# Refining an antibody Fv against YjaB

The target is the bacterial N-acetyltransferase YjaB.

Target sequence: MIQKVNKTEYPELISVWESSVKATHDFLKPEDFIFYKELIPNFFDNVSLYCIKNDQQQIIGFVGTHDESLEMLFVTADQIGKGIGKRLLLYAINELKISKVDVNKENQTATSFYKHFGFEVKSTSDLDGCGKPYPILHLELTKKPLN

Starting Fv, numbered sequentially along each chain: VH: EVQLVESGGGLIQPGGSLRLSCVVSGFKTRNQALSWIRQAPGKGLEWVSVIFPFNFKLYADSVKGRFTISRDSSQNTLYLQMNSLRAEDTAVYYCARGFFIASAWGQGTLVTVSS VL: DIQMTQSPSPLSASVGDRVTITCQASQDIYSNLNWYQQKPGKAPKLLIHDASSLQAGVPSRFSGSGSGTDFTFTISSLQPEDIATYYCQQALGLSVTFGGGTKVEIK

In silico complex, binder last:
Amino acid sequence: MIQKVNKTEYPELISVWESSVKATHDFLKPEDFIFYKELIPNFFDNVSLYCIKNDQQQIIGFVGTHDESLEMLFVTADQIGKGIGKRLLLYAINELKISKVDVNKENQTATSFYKHFGFEVKSTSDLDGCGKPYPILHLELTKKPLN
Amino acid sequence: EVQLVESGGGLIQPGGSLRLSCVVSGFKTRNQALSWIRQAPGKGLEWVSVIFPFNFKLYADSVKGRFTISRDSSQNTLYLQMNSLRAEDTAVYYCARGFFIASAWGQGTLVTVSS
Amino acid sequence: DIQMTQSPSPLSASVGDRVTITCQASQDIYSNLNWYQQKPGKAPKLLIHDASSLQAGVPSRFSGSGSGTDFTFTISSLQPEDIATYYCQQALGLSVTFGGGTKVEIK
């Protein structure tokens, strides 16, 4: 069900990322969207990647972790709100043992999602990790989700 | 409070090597892009190198193959290893938080490459 | 390579004068332009990012405007402490280029 991503599947991850970000990140300037699309493949080898596929073996969502941090969580636009994000997050918490996540301050929906699952804001940054002016909330898990 | 403090500058002969250090406080180096920017005496600013999260690195063409940027996350320290130094590398070297926007700067360390 | 042409350089003005510095990019950089102040013997300091966004704690006499290829930095009333060199800097994609700088002096 949730399974490890092969390196040959990286182009499919970029497509999932693109679909998700277009639907959820309207605050992102077009030139920064293009920049991040070109940059994100450079990060795949540095995280542990897991995905969910549909019945046609197409990736519909993925998660990337590094140490205790959730670095990536993306779901294709047509699968948002269908529990795919919940399944990936719970896997990351329970199996991959993450306790930290960063979220764009302007992405209120994602912030509410993480808070619902027991994360709380611990600090903020004015710049994102690549140094662009997209403020970040640094969240930490303080209450394990109910079963 | 964000602080960046460079050290390791000095006088070196052409062809020599030098390692610059930048000790950072007020944020974690692992989570931010960090840059080296230099300024030759009486000249303008020139970007030298950047390290992004997950150790993705870029270099100016003028230093590529000779300089290596790195980071020790446990010591919250940025480094610039400079090899095969040339007279035109003479400059004050600044470390800075960021790349696209250099939001905080150290005070710089002077590197002089002279016979 | 995106070339940044900064003018005038140098600039002399009297206390209280309106000072204008221009910066021209060799291609469209949208609003991806920053302004720095460097006082003699000091590190540069970011004043303005994204063409017009003033950094916290920067006096309101400083402002920036422009988009595309033509950008303007303004000091509405020059003060003695504004003696410095001012740099523009573009940040499009994986490219960062500084202008040549404008040294502002008091007459």
């Amino acid at each position: 069900m949730i399974q490890k991503v092969n390196k040959t599947e990286y182009p499919e991850l970029i497509s999932v990322w693109e679909s998700s970000v277009k639907a959820t990140h309207d605050f992102l300037k077009p030139e920064d969207f293009i920049f991040y699309k070109e940059l994100i493949p450079n990060f795949f080898d540095n995280v542990s990647l897991y995905c969910i596929k549909n019945d046609q073996q197409q990736i519909i969502g993925f998660v990337g972790t590094h140490d205790e941090s959730l670095e990536m969580l993306f779901v294709t636009a047509d699968q948002i709100g269908k529990g795919i994000g919940k399944r990936l997050l719970l896997y990351a918490i329970n199996e991959l043992k993450i306790s930290k996540v960063d979220v764009n301050k302007e992405n209120q929906t994602a912030t509410s999602f993480y808070k619902h699952f027991g994360f709380e804001v611990k600090s903020t940054s004015d710049l994102d990790g690549c140094g662009k002016p997209y403020p970040i909330l640094h969240l930490e898990l303080t209450k394990k989700p109910l079963n | 409070e964000v602080q960046l403090v460079e050290s390791g500058g000095g006088l070196i002969q052409p062809g020599g090597s030098l390692r610059l250090s930048c000790v950072v406080s007020g944020f974690k180096t692992r989570n931010q892009a960090l840059s080296w920017i230099r300024q030759a005496p009486g000249k303008g600013l020139e970007w030298v190198s950047v390290i992004f999260p997950f150790n993705f690195k870029l270099y100016a063409d003028s230093v590529k193959g000779r300089f290596t940027i790195s980071r020790d996350s446990s010591q919250n320290t940025l480094y610039l290893q400079m090899n095969s130094l040339r007279a035109e590398d003479t400059a004050v070297y600044y470390c800075a938080r960021g790349f696209f926007i250099a939001s905080a700067w150290g005070q710089g360390t002077l590197v002089t490459v002279s016979s | 390579d995106i070339q940044m042409t900064q003018s005038p350089s140098p600039l002399s003005a009297s206390v209280g004068d309106r000072v204008t510095i221009t910066c021209q990019a060799s291609q469209d950089i949208y609003s991806n332009l920053n302004w720095y102040q460097q006082k003699p013997g000091k590190a540069p300091k970011l004043l303005i990012h994204d063409a017009s966004s003033l950094q916290a704690g920067v006096p309101s006499r400083f402002s920036g405007s422009g988009s595309g290829t033509d950008f303007t930095f303004t000091i509405s009333s020059l003060q003695p402490e504004d003696i410095a060199t001012y740099y523009c800097q573009q940040a499009l994609g994986l490219s960062v280029t500084f202008g040549g700088g404008t040294k502002v002096e008091i007459k």

All structures and outcomes here are computed rather than measured, with each effect judged by comparing predicted interfaces.

## 1. Heavy R30->G

Does heavy CDR1 need its arginine? Heavy R30->G is predicted to be harmless but no better, so the starting design remains the parent, the best design so far. Arginine packs and hydrogen-bonds with target H66 and forms a salt bridge to target E71. Glycine gives all this up, while light H49 gains contact with target P133. The arginine's interactions appear dispensable.

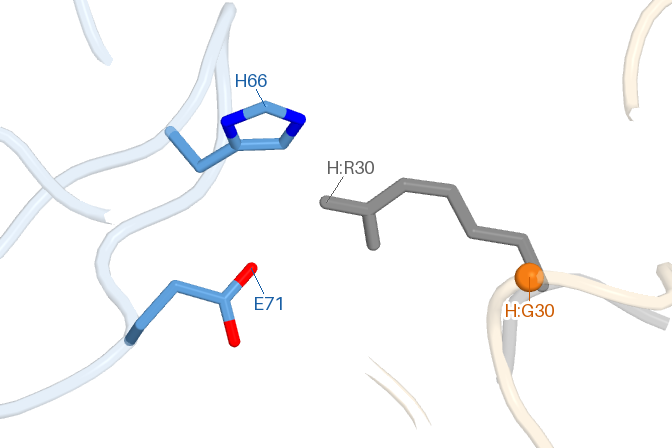
Heavy R30->G near target H66 and E71, with the old side chain gray, the new residue orange and target residues blue. Throughout, dashed lines are the polar contacts of just the one model drawn; the text counts only contacts that most of the models share.

## 2. Heavy F99->H

Can a CDR3 residue with no stable target contact matter? Heavy F99->H comes out ahead in the prediction and becomes the parent. Histidine is smaller and more polar than phenylalanine, but it only grazes target C130, so the contacts do not explain the gain.

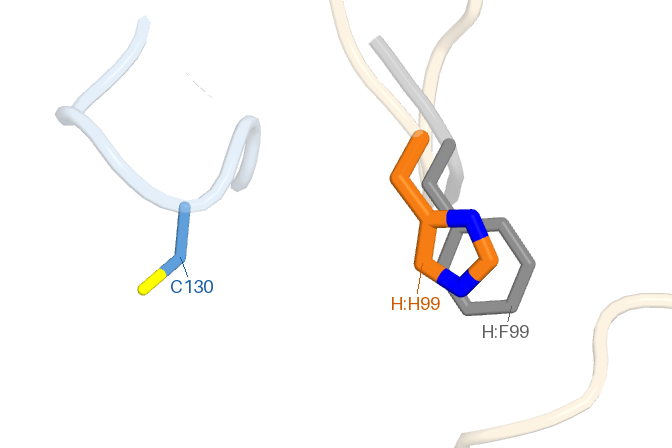
Heavy F99->H beside target C130.

## 3. Heavy F56->Y

What does a hydroxyl add to this CDR2 ring? Heavy F56->Y is predicted to strengthen binding and is kept. Either ring rests against target L39, N42 and F43. Tyrosine may better suit this partly polar surface, although no new hydrogen bond appears.

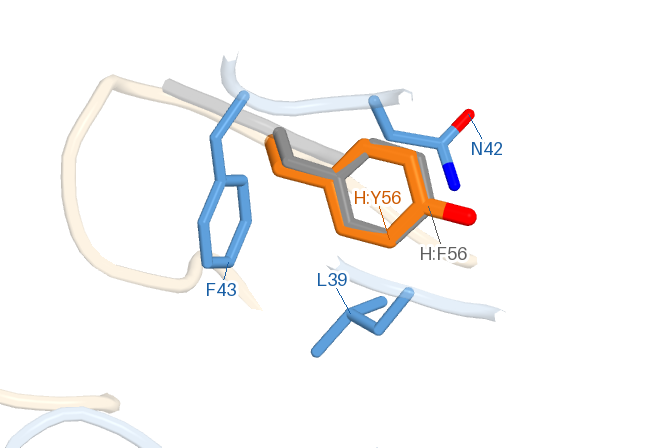
Heavy F56->Y with target L39, N42 and F43.

## 4. Heavy K28->I

What if a CDR1 lysine turns hydrophobic? Heavy K28->I is predicted to be neutral, and the parent stands. Neither side chain engages the target consistently, which probably explains the indifference.

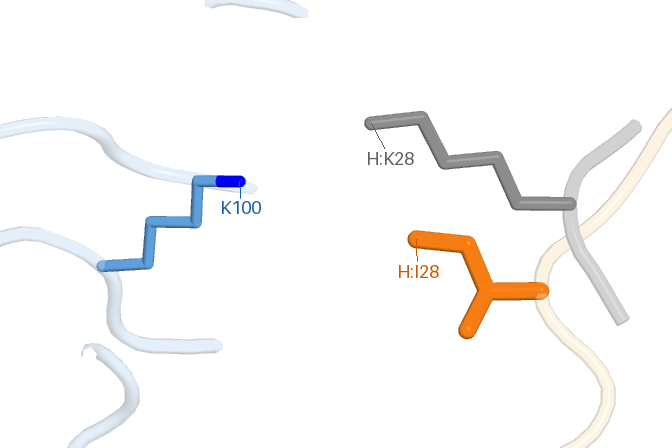
Heavy K28->I, shown with target K100.

## 5. Light S31->D

Is an acid beside a target lysine worth having? Light S31->D comes out level in the prediction and is not adopted. The CDR1 serine brushes target K29, whereas aspartate forms a salt bridge with it. Aspartate also lies near the negative target E31, so attraction and repulsion may cancel.

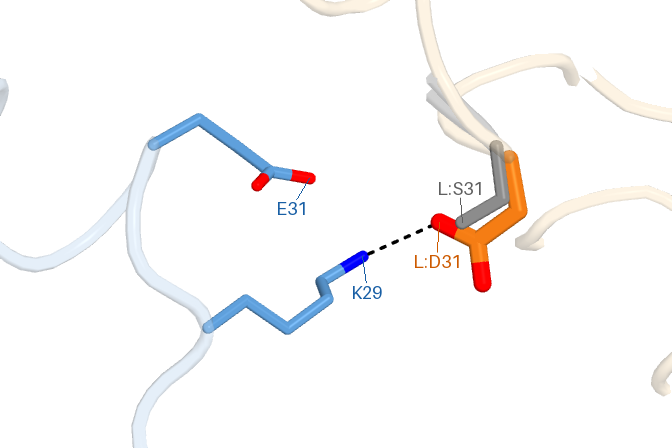
Light S31->D near target K29 and E31.

## 6. Heavy K28->G, heavy F54->W and light N32->H

How do substitutions in three different loops fare together? This variant is predicted to weaken binding and is discarded. In CDR2, heavy W54 retains phenylalanine's packing against target F43, N46, V47 and E71 and adds a hydrogen bond to E71, but loses target H66. Light H32 keeps asparagine's hydrogen bond to target E31 but not the one to K29. Heavy position 28 still has no stable contact. Either loss could contribute, but neither is tested alone.

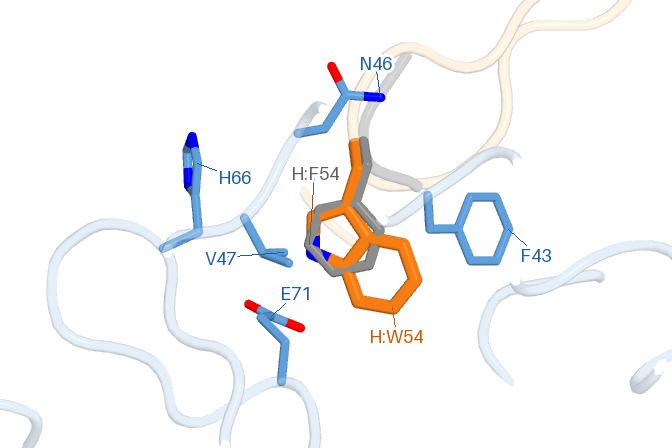
Heavy F54->W among target F43, N46, V47, H66 and E71.

## 7. Heavy F52->I, heavy S103->F and light D50->Y

What follows from removing one aromatic ring and adding two? The combination is predicted to be severely damaging, so the parent stays. Heavy position 52 shifts from target C130 to F43, and heavy F103 presses against target L127, G131 and K132, where serine only skimmed L127. Light Y50 trades the salt bridge with target K29 for packing against E31. Light N32 loses its hydrogen bonds to those same residues, and light L92 leaves target E31. The added bulk may disrupt this polar patch, though no single substitution can be blamed.

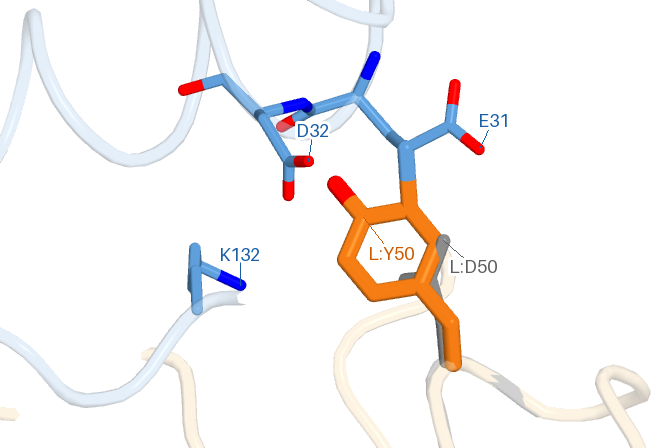
Light D50->Y near target E31, D32 and K132, with the old binder overlaid on the new pose.

## 8. Heavy R30->H

Does histidine fare differently from glycine here? Heavy R30->H is predicted to be tolerated, without a gain that would replace the parent. Arginine now simply leans on target H66, while histidine makes only glancing contact with target H66 and E71. Again, little seems to depend on this side chain.

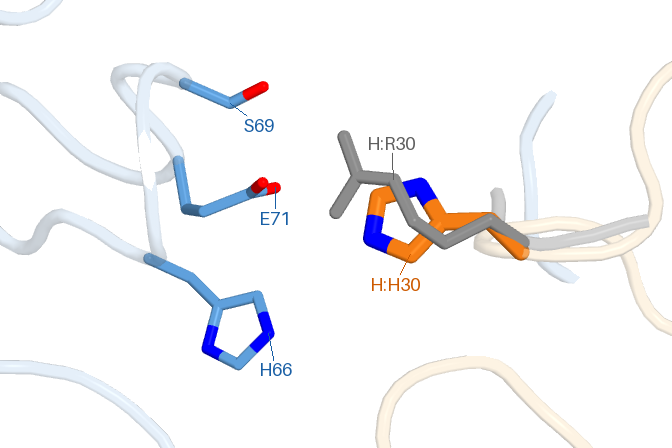
Heavy R30->H with target H66, S69 and E71.

## 9. Heavy P53->S

What happens when the CDR2 proline gives way to serine? Heavy P53->S comes out behind in the prediction and is dropped. Serine preserves the packing against target G129 and adds a backbone hydrogen bond to it, while heavy N31 and Q32 reach target H138 and S125, respectively. However, heavy F54 loses its packing with target N46 and V47, and heavy R30 approaches the like-charged target K100. These costs plausibly outweigh the new contacts.

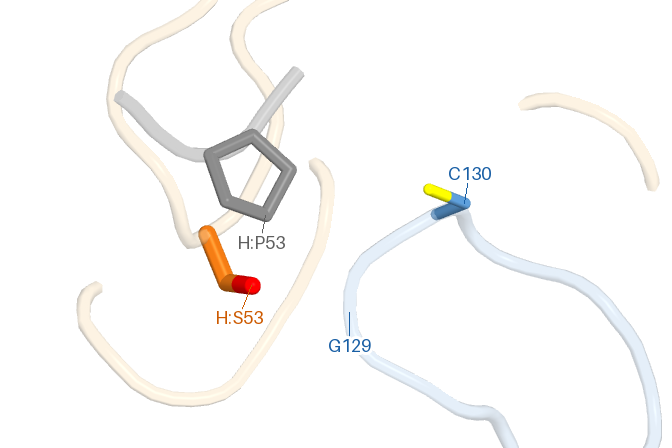
Heavy P53->S beside target G129 and C130.

## 10. Heavy F52->I, P53->K and I101->V

And if that proline becomes lysine while two hydrophobic residues shrink? This variant is predicted to strengthen binding greatly and becomes the parent. Heavy K53 extends proline's contact with target G129 to F43 and C130, probably helped by its long aliphatic stem. Its backbone hydrogen-bonds to target G129, while that of heavy A33 no longer does. Heavy I52 retains target C130.

In CDR3, heavy V101 keeps target L127 and P133 and adds a backbone hydrogen bond to target G131, which heavy F100 now touches too. A closer fit around this target loop may explain the gain, but the credit belongs to the set.

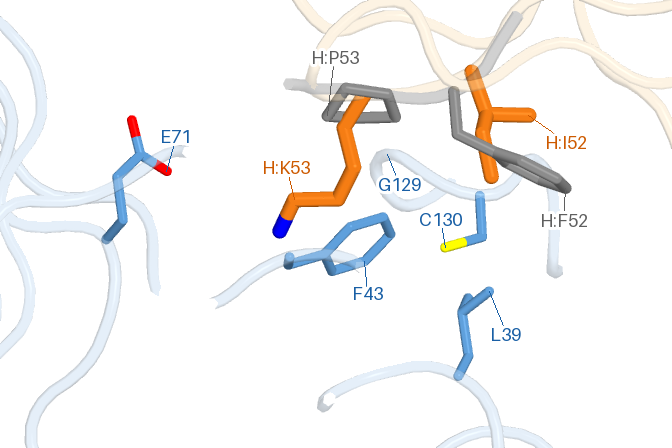
Heavy P53->K and F52->I with target L39, F43, E71, G129 and C130.

## 11. Heavy R97->L

Does the charge at the base of CDR3 count? Heavy R97->L is predicted to make little difference, so arginine stays. It only grazes target S125 and L127, and leucine grazes L127 alone, suggesting there is little to lose.

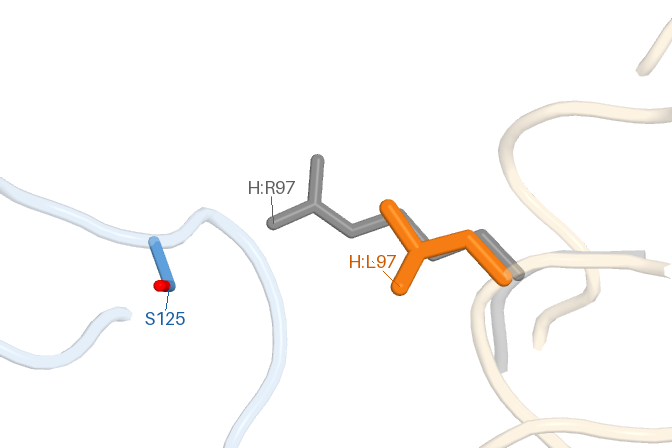
Heavy R97->L near target S125.

## 12. Light D50->S

Can light CDR2 spare its aspartate? Light D50->S is predicted to be harmless, though it does not displace the parent. The salt bridge to target K29 gives way to faint contact with target K29 and P133. Losing that bridge is therefore unlikely, by itself, to explain variant 7.

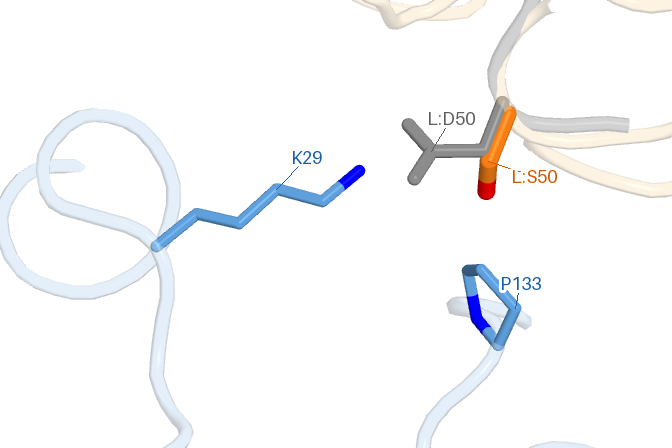
Light D50->S with target K29 and P133.

## 13. Heavy I52->L

Does it matter where this side chain branches? Heavy I52->L ties with the parent in the prediction, and isoleucine remains. Both isomers lie against target C130, which seems to accept either hydrophobic shape.

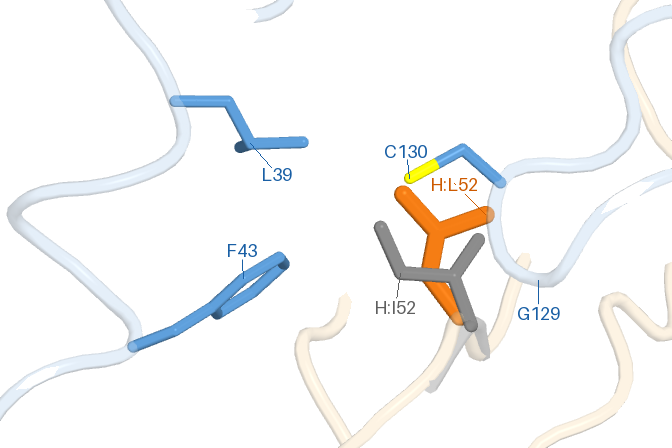
Heavy I52->L among target L39, F43, G129 and C130.

## 14. Heavy Y56->V, heavy G98->E and light L92->I

What comes of trimming the tyrosine while altering both CDR3 loops? The variant is predicted to be very harmful and is rejected. Heavy V56 keeps target N42 and F43 but loses L39, although heavy I52 picks up target L39 and F43. Heavy E98 presses on target L127, which glycine hardly met, and heavy V101 loses target L127, P133 and its backbone bond to G131. Light I92 contacts target E31 as leucine did. The missing ring, crowding in heavy CDR3, or both could be responsible.

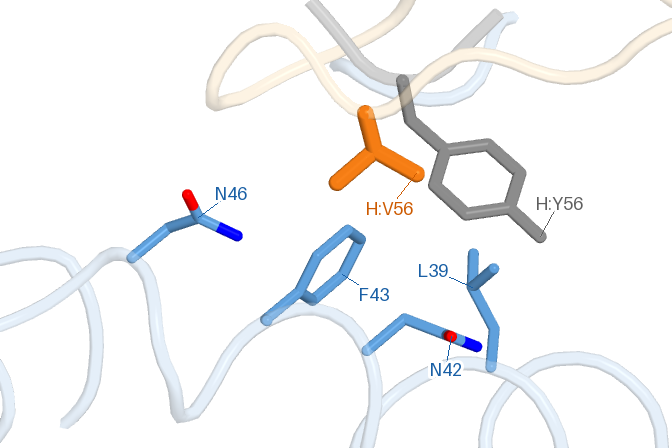
Heavy Y56->V with target L39, N42, F43 and N46.

## 15. Heavy F54->L, heavy S103->V and light G93->T

How does a smaller CDR2 residue combine with larger ones in the CDR3 loops? These substitutions are predicted to be advantageous, and all pass into the parent. Heavy L54 keeps target F43, V47 and E71, exchanging N46 for H66. Heavy V103 makes firmer contact with target L127 than serine did, while light position 93 has no stable contact either way.

Elsewhere, heavy N31 gains a hydrogen bond to target E71, and heavy V101 gives up target L127 and its bond to G131. Better hydrophobic fit is plausible, but the individual contributions are unresolved.

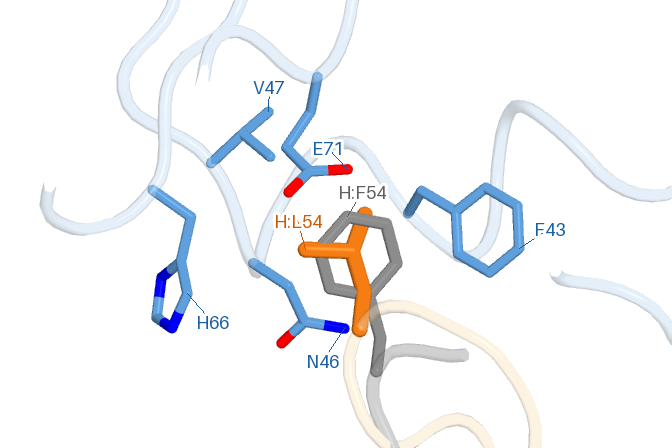
Heavy F54->L among target F43, N46, V47, H66 and E71.

## 16. Light Y30->R

What does a positive charge do opposite a target glutamate? Light Y30->R comes out even in the prediction, so tyrosine stays. Arginine preserves the CDR1 packing against target E31 and adds a salt bridge to it. The cost of stripping water from the charges may offset their attraction.

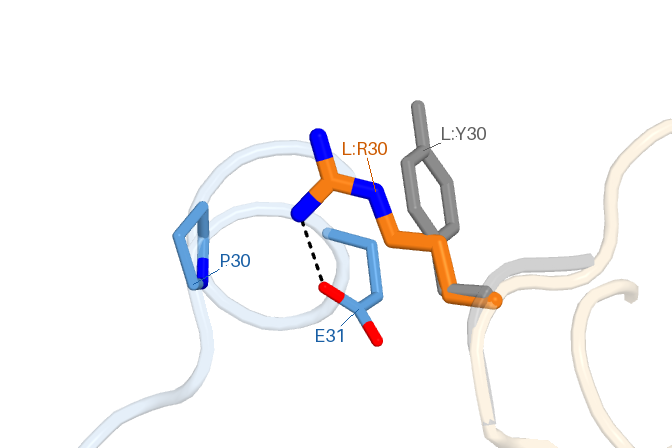
Light Y30->R beside target P30 and E31.

## 17. Heavy I52->M, K53->N and L58->H

How does heavy CDR2 respond to three substitutions at once? They are predicted to be tolerated, with no advantage, and the parent is retained. Heavy M52 still meets target C130. Heavy N53 loses target F43 and C130, but keeps the backbone bond to G129 and hydrogen-bonds to target E71. Heavy A33 gains target C130, and heavy position 58 stays without stable contact. The gains and losses may balance.

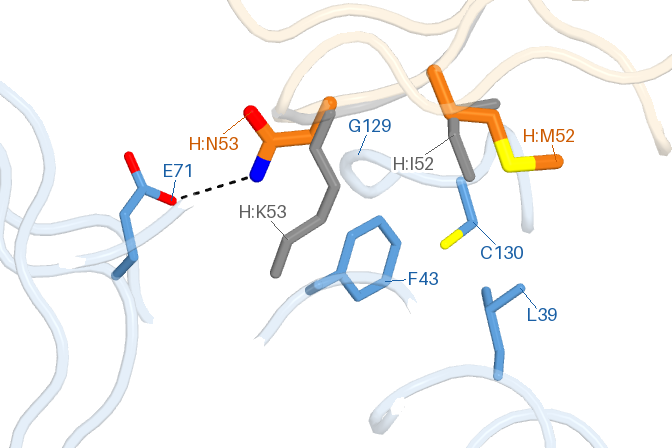
Heavy K53->N and I52->M with target L39, F43, E71, G129 and C130.

## The final design and what YjaB asks of a binder

The best design is variant 15, which comes out far ahead of the start in the prediction and has a confidently modelled interface. It carries heavy F52->I, P53->K, F54->L, F56->Y, F99->H, I101->V and S103->V, plus light G93->T.

Final sequence: VH: EVQLVESGGGLIQPGGSLRLSCVVSGFKTRNQALSWIRQAPGKGLEWVSVIIKLNYKLYADSVKGRFTISRDSSQNTLYLQMNSLRAEDTAVYYCARGHFVAVAWGQGTLVTVSS VL: DIQMTQSPSPLSASVGDRVTITCQASQDIYSNLNWYQQKPGKAPKLLIHDASSLQAGVPSRFSGSGSGTDFTFTISSLQPEDIATYYCQQALTLSVTFGGGTKVEIK

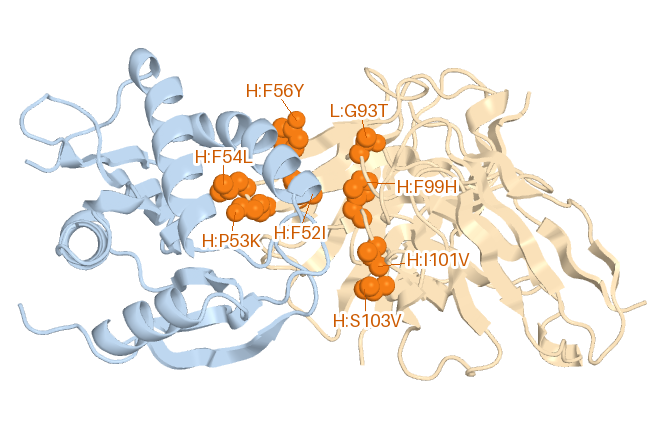
The final complex, with the target pale blue, the binder pale orange and side chains that differ from the start as orange spheres.

The predictions favor heavy CDR2 and CDR3 fitting closely around the target loop from L127 to P133. Heavy position 52 suits an aliphatic residue against target C130. Heavy position 53 accommodates lysine or asparagine at target G129 in the combinations tried, whereas serine introduced alone is disfavored. Heavy F100, never varied, spans target F35 and C130 to K132, and compact valines at heavy 101 and 103 cover target P133 and L127.

Around target F43, the predictions favor tyrosine at heavy 56 and, as part of a set, leucine at heavy 54. Only heavy Y56 and H99 show a predicted benefit individually.

The light chain meets target K29 and E31, with light N32 hydrogen-bonding to both, and the variants that lose its bond to K29 fall behind. Adding or removing salt bridges through single substitutions changes little. The predictions argue against the combinations that bring in bulky residues, such as heavy W54, E98 or F103 and light Y50, and favor moderately sized side chains that add packing while preserving the surrounding interface.